Target, the antitoxin HicB from Actinomycetaceae: MRVMIDVKLNRSGKWWAAEVPVGDRTFYTQGRDLAEVKMMAEDVLKMCAEDETLPNPESMEVNLVLPRAFAADIAAYRSDQEAAQVAAEKSRKTQSTLVVRLRGEGVKVADIAAMLGITKGRVSQLAKA

Starting minibinder: MKSGEFSLRRMFKILSESSPEEQEEKAKELAERMRKHGMDEEHIKHLIESAKFLLELAKKKQQ

The two are predicted to dock like this:
Amino acid sequence: MRVMIDVKLNRSGKWWAAEVPVGDRTFYTQGRDLAEVKMMAEDVLKMCAEDETLPNPESMEVNLVLPRAFAADIAAYRSDQEAAQVAAEKSRKTQSTLVVRLRGEGVKVADIAAMLGITKGRVSQLAKA
Amino acid sequence: MKSGEFSLRRMFKILSESSPEEQEEKAKELAERMRKHGMDEEHIKHLIESAKFLLELAKKKQQ
């Protein structure tokens, strides 16, 4: 597991403002987008590593930490997205299982298609799986 | 490296290349430019304080 520098981000107008902790000091920088602010934070770490008079960073790797409000909403969105994907996979497996079982009971392809609201071609595909 | 116009490295370089008599005025000019580019006052203060801290450390090294 790697040590990373947690760089806290906030909005400052159109800019990402960044807090870069090095030792017991906090340095500030900014960027117009996440890629730029990460590069600027890395440059702060490089400045500190290059100059003996500055605090020595624990790591040269930056982890961008979004504002708490942003992070919570994004986590909720990702959780919902994952749940939707899991539900879709379950539905596909149920669909396949139903087609195989109904074919085994002698139900015609056309009737299965009508029952499940899918095409006859799709029923045929699922029956061959 | 293409730094942002107001990166800490660039801010420190600009201030360190100014004479001691001019550093406060140069810092005010940089703050006004940051303000015109839409940065908020809290961030402007923190960035300038960071650059001034670097100047303080550099002076101690020279002594």

The target site combines strands carrying Ser12, Trp15 and Arg25 through Gln30, a helix bearing Met40, Asp43 and Met47, and the loop after that helix. All structures and binding effects here are computed, not measured. Each mutant is built from and compared with the baseline, the best binder so far.

How does L57R stack up against the starting design?

Result: Ahead in predicted binding, so it becomes the baseline. In binder helix 3, Leu57 touches target Leu54; arginine instead forms a salt bridge with target Asp51. Matching that loop's negative charge probably helps.

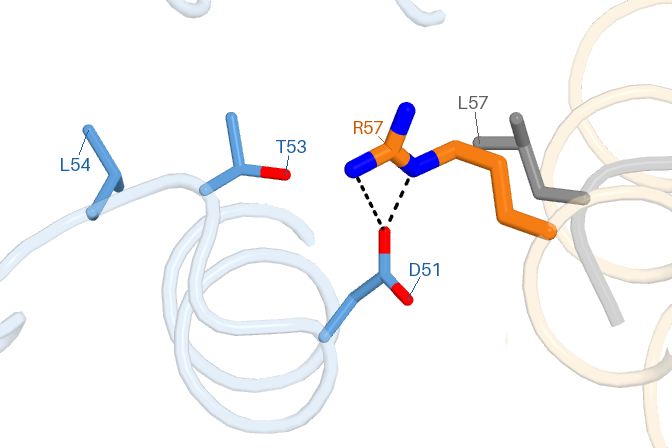
L57R, with the old side chain gray, the new orange, and target Asp51, Thr53 and Leu54 blue. The close-ups each come from a single predicted structure, whose polar contacts are dashed; only those that persist from model to model count as bonds in the text.

How is binding affected by L8F/D40E/S50V?

Result: Very negatively, in the prediction. Binder Val50 cannot make serine's hydrogen bond to the target's Tyr28 backbone, and Glu40 loses a side-chain hydrogen bond to target Ser12. Binder Phe8 adds bulk against the same partners. Any of these could contribute.

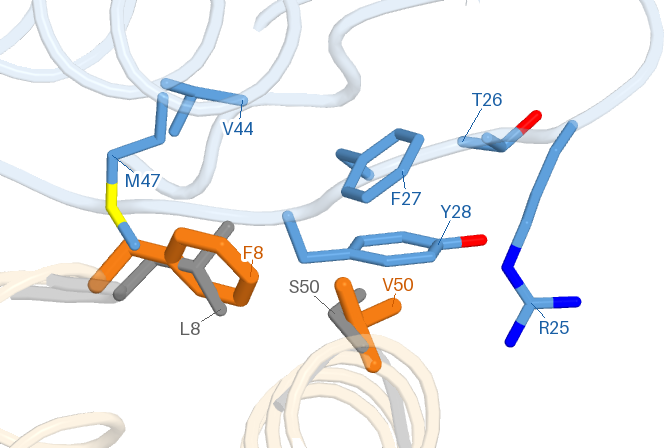
L8F/S50V near target Phe27, Tyr28, Val44 and Met47.

Does R9L/F12M/L54D at least match the baseline?

Result: No, it falls far short, with no reliable bound arrangement predicted. Leucine cannot keep binder Arg9's salt bridges to target Asp43 and Glu50, and L54D would put charge beside target Phe27. Both are plausible costs.

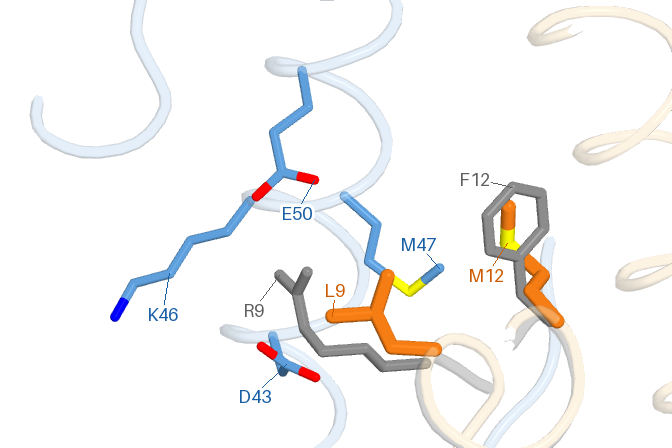
R9L/F12M overlaid on the earlier pose, near target Asp43, Met47 and Glu50.

Is S7G/D40R/H46N a favorable change?

Result: No, it is predicted to be unfavorable. Binder position 40 loses its side-chain hydrogen bond to target Ser12, while binder His43 switches its bond from target Gln30 to Ser12. Glycine may also loosen the binder's opening loop.

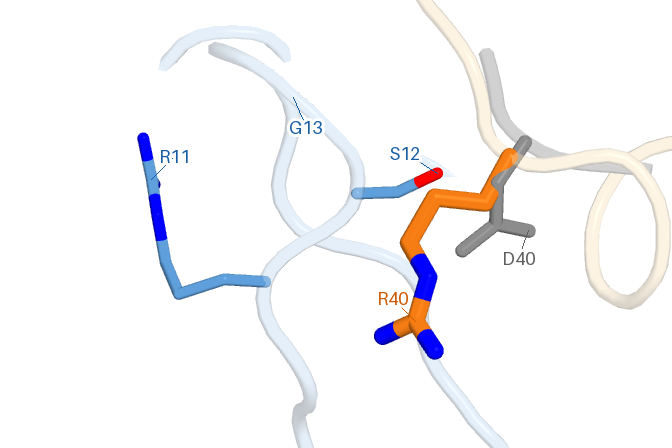
D40R beside target Arg11, Ser12 and Gly13.

How does L8F/H43Y/L54I compare with the baseline?

Result: Far behind in predicted binding, and too uncertainly placed to read contacts. Binder His43 normally sits against target Ala17, Thr29 and Gln30, where tyrosine might not fit, but the other mutations may also matter.

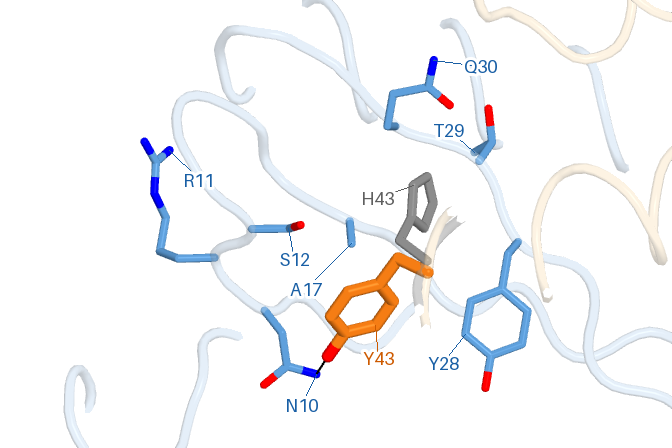
H43Y near target Ser12, Ala17, Thr29 and Gln30.

What does F53K do to binding?

Result: Predicted binding drops sharply. In binder helix 3, Phe53 lies against target Arg25 and Phe27. Lysine keeps the latter contact and hydrogen-bonds to the target's Thr26 backbone, but leaves Arg25. A broad, neutral ring probably suits this spot better than another positive charge.

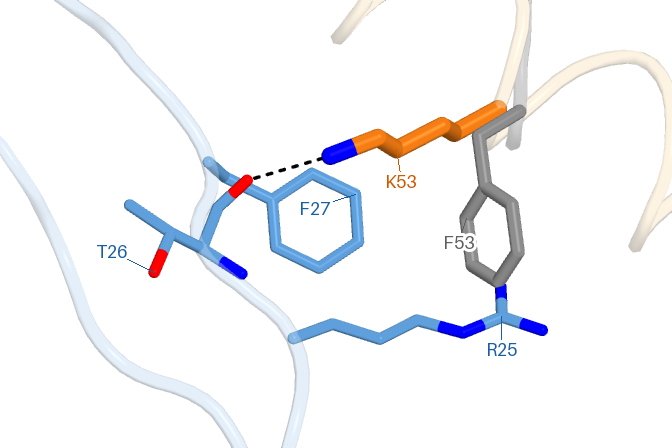
F53K beside target Arg25, Thr26 and Phe27.

Is F6M at least as good as the baseline?

Result: No, its predicted binding falls short. This binder loop position keeps its backbone hydrogen bond to target Gln30 but loses contact with target Trp15, which may explain the decline.

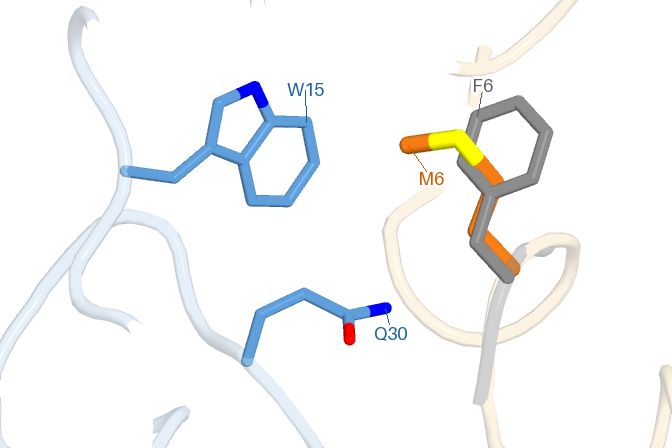
F6M beside target Trp15 and Gln30.

Would G4N/L47I/L54F favor binding?

Result: Yes, the prediction improves, making this the baseline. Binder Asn4 adds hydrogen bonds to target Gln30 and Glu36. In helix 3, Ile47 settles against target Tyr28, Thr29 and Gln30, which leucine only grazes, while binder Phe54 reaches beyond target Phe27 to Met47 and Cys48. Polar pairing and fuller packing may both contribute.

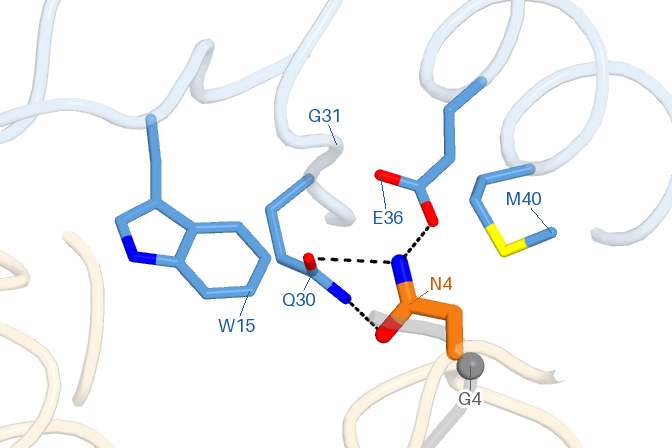
G4N near target Gln30, Glu36 and Met40.

Where does N4S/H37S/H46Q stand against the baseline?

Result: Roughly level in the prediction, so the baseline stays. Binder Ser4 loses asparagine's hydrogen bonds, while Ser37 in helix 2 gains one to target Trp15, possibly compensating. Binder Gln46 still touches target Tyr28.

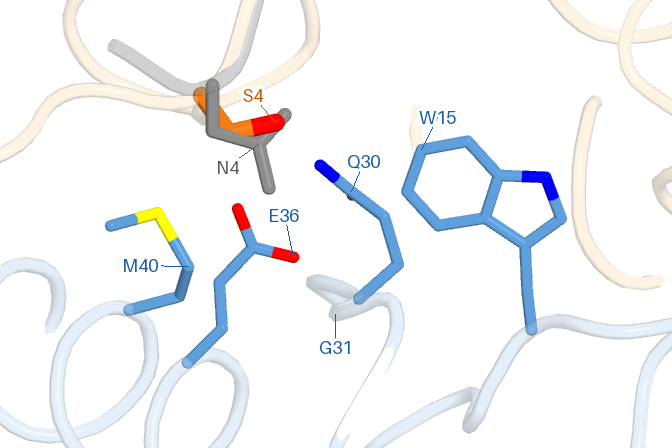
N4S near target Gln30, Glu36 and Met40.

How does F6N/D40H/K61H affect binding?

Result: Hardly at all, as modelled, and it is not kept. Binder Asn6 retains both target Trp15 and Gln30, suggesting a ring is not essential there. Binder His40 gains a hydrogen bond to the target's Gly13 backbone, while binder His61 gives up lysine's salt bridge to target Asp51.

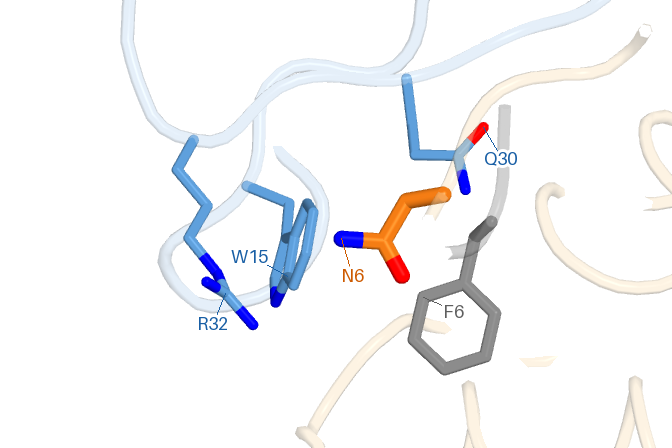
F6N near target Trp15, Gln30 and Arg32.

Does L8Y/F53Y/K61E clear the bar set by the baseline?

Result: No, it is predicted to fall far short. K61E replaces a salt bridge to target Asp51 with neighboring negative charges, probably repulsive. Binder Tyr8 gains a hydrogen bond to the target's Tyr28 backbone but may crowd the site; binder Tyr53 keeps phenylalanine's partners.

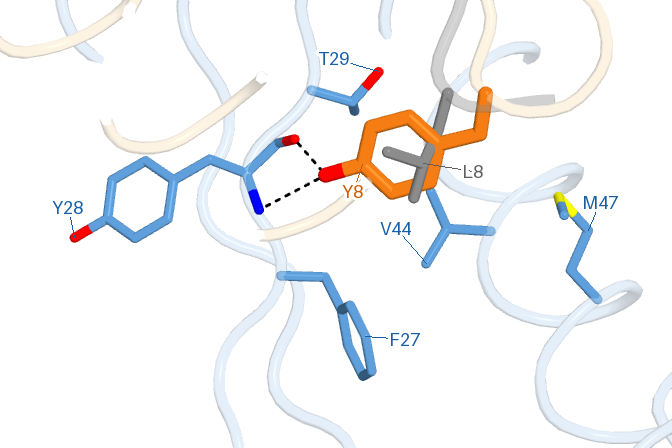
L8Y near target Tyr28, Thr29, Val44 and Met47.

Is S3Y/F12Q/H46Q favorable for binding?

Result: Yes, as computed, and it becomes the baseline. Binder Ser3 has no stable partner, whereas tyrosine rests against target Met40 and hydrogen-bonds to Asp43. Binder Gln12 loses contact with target Met47, and Gln46 stays against target Tyr28. Tyrosine's ring and hydroxyl plausibly suit the mixed surface, though its effect is not isolated.

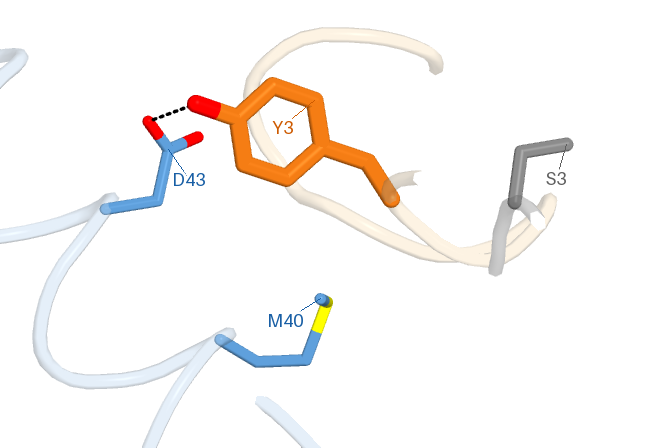
S3Y beside target Met40 and Asp43.

How does S7T/F53H/F54L stack up against the baseline?

Result: Behind it in predicted binding. Binder His53 hydrogen-bonds to target Arg25 but leaves target Phe27 and Leu54. The binder's new Leu54 misses target Cys48 and Leu54. Reduced hydrophobic coverage is a likely cost.

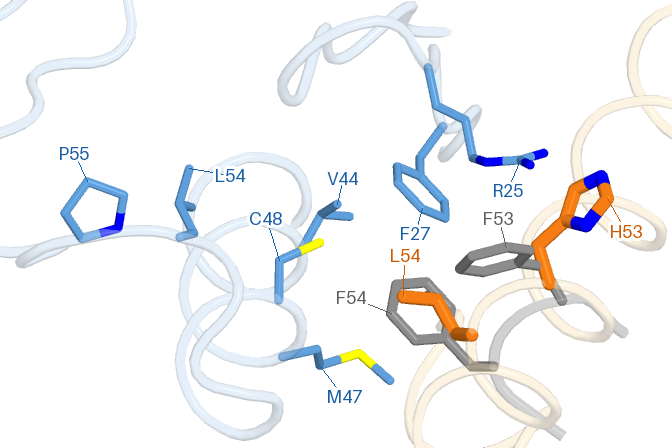
F53H/F54L near target Arg25, Phe27, Cys48 and Leu54.

How is binding affected by F6W/R9S/H37N?

Result: Negatively, in the prediction. In binder helix 1, Ser9 hydrogen-bonds to target Asp43 but loses arginine's salt bridges to that residue and Glu50, probably a poor trade. Binder Trp6 and Asn37 both still touch target Trp15.

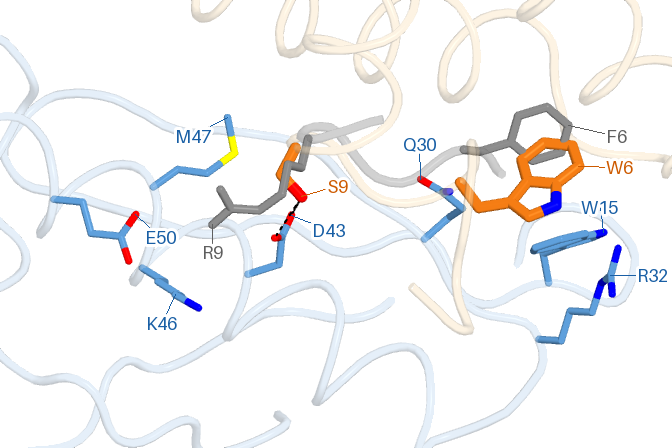
F6W/R9S near target Trp15, Gln30, Asp43 and Glu50.

Does F6L/L8F/K61R at least equal the baseline?

Result: No, predicted binding is far weaker. Binder Arg61 preserves the salt bridge to target Asp51, and binder Leu6 still touches target Trp15. Binder Phe8 now reaches target Thr29, while binder Arg9 loses target Glu50. The larger ring may disturb the fit of helix 1.

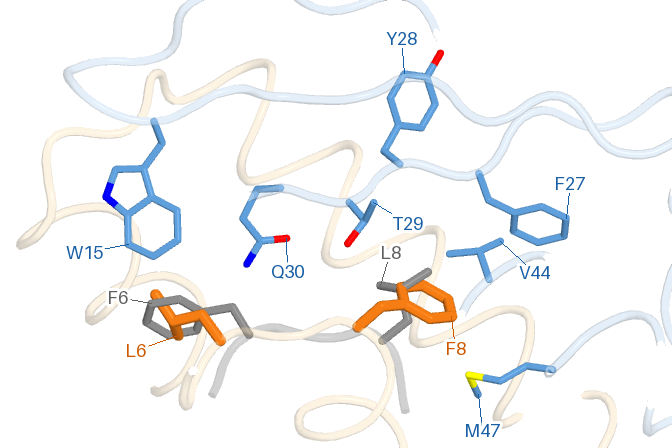
F6L/L8F near target Trp15, Thr29, Val44 and Met47.

Is S50N/F54I/K61E a favorable change?

Result: No, it is predicted to be strongly unfavorable. Binder Ile54 keeps only target Phe27, and binder Glu61 puts negative charge beside target Asp51. These probably outweigh binder Asn50's added hydrogen bond to the target's Thr26 backbone.

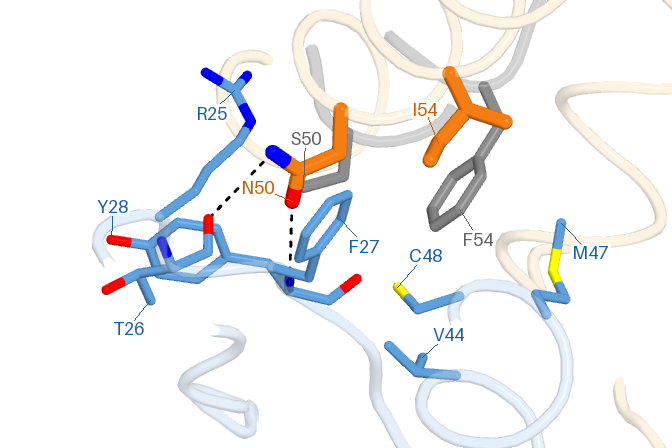
S50N/F54I near target Thr26, Phe27, Tyr28 and Met47.

How does H37A compare with the baseline?

Result: About level in predicted binding, and not carried forward. Alanine preserves both the packing and the backbone hydrogen bond with target Trp15, so the histidine ring seems dispensable.

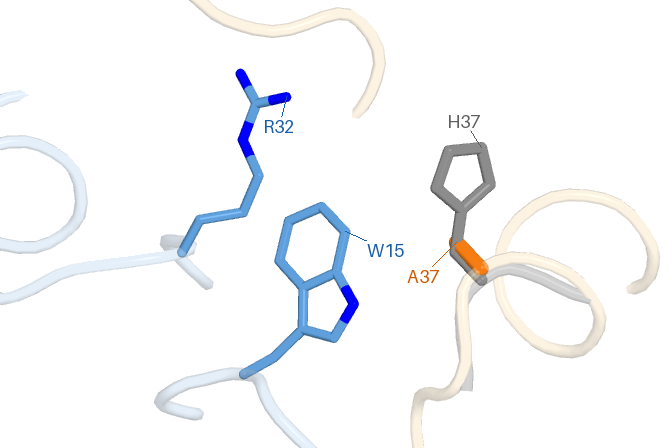
H37A beside target Trp15 and Arg32.

What does F6Q/S50A/F54I do to binding?

Result: The prediction worsens greatly and yields no trustworthy complex. Alanine lacks the hydroxyl that bonds to the target's Tyr28 backbone, and isoleucine offers less surface than binder Phe54, but the cause remains uncertain.

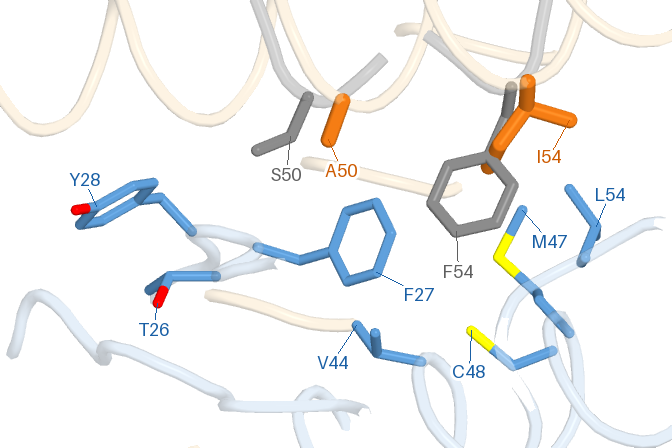
S50A/F54I near target Phe27, Tyr28, Met47 and Cys48.

Is Q46H/I47V/F53K at least as good as the baseline?

Result: No, it is predicted to fall short. Binder His46 and Val47 both touch target Tyr28, but the shorter valine loses target Thr29 and Gln30. Binder Lys53 loses target Arg25 and Leu54. Thinner packing along helix 3 is the likely explanation.

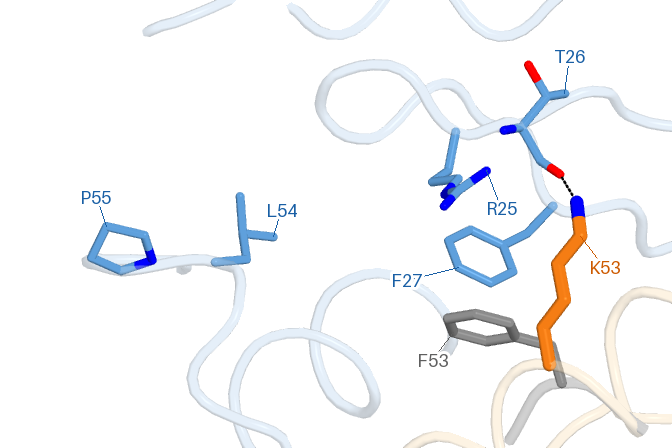
F53K near target Arg25, Thr26, Phe27 and Leu54.

The best design carries S3Y/G4N/F12Q/H46Q/L47I/L54F/L57R and is predicted to bind far better than the start: MKYNEFSLRRMQKILSESSPEEQEEKAKELAERMRKHGMDEEHIKQIIESAKFFLERAKKKQQ

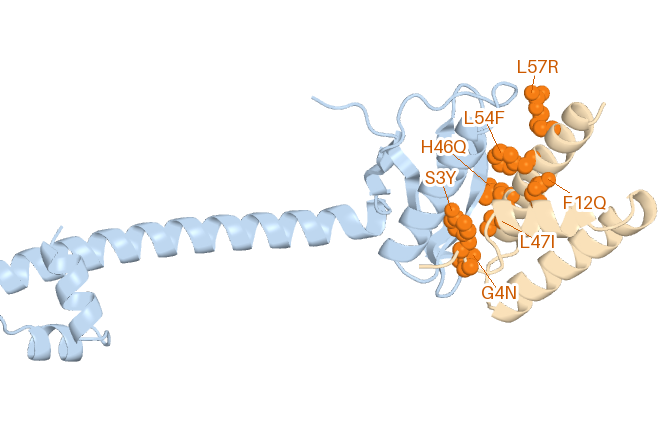
The final complex, with the target pale blue, the binder pale orange and side chains changed from the start as orange spheres.

The predictions favor a binder whose helix 3 covers the target's strands and adjoining hydrophobic patch. Binder Phe53 and Phe54 supply rings around target Phe27, binder Ile47 fits against target Tyr28 through Gln30, and binder Ser50 offers a small hydrogen-bonding side chain to that strand's backbone. Positive charge is favored at binder position 9, facing target Asp43 and Glu50, and at 57 and 61 by the target's Asp51 loop. In the final model, binder Lys61 holds that salt bridge while Arg57 bonds to target Thr53.

In the binder's opening loop, the favored design uses Tyr3 and Asn4 to hydrogen-bond to the target helix, and position 6 to touch target Trp15. Binder positions 37 and 46 appear tolerant. Single mutations support binder Phe6, Phe53 and Arg57; the other preferences are inferred from combinations.

On the binder, the predictions argue against aromatic residues at 8, lysine at 53, smaller side chains at 54, glutamate at 61, and removing the charge at 9 or the hydroxyl at 50.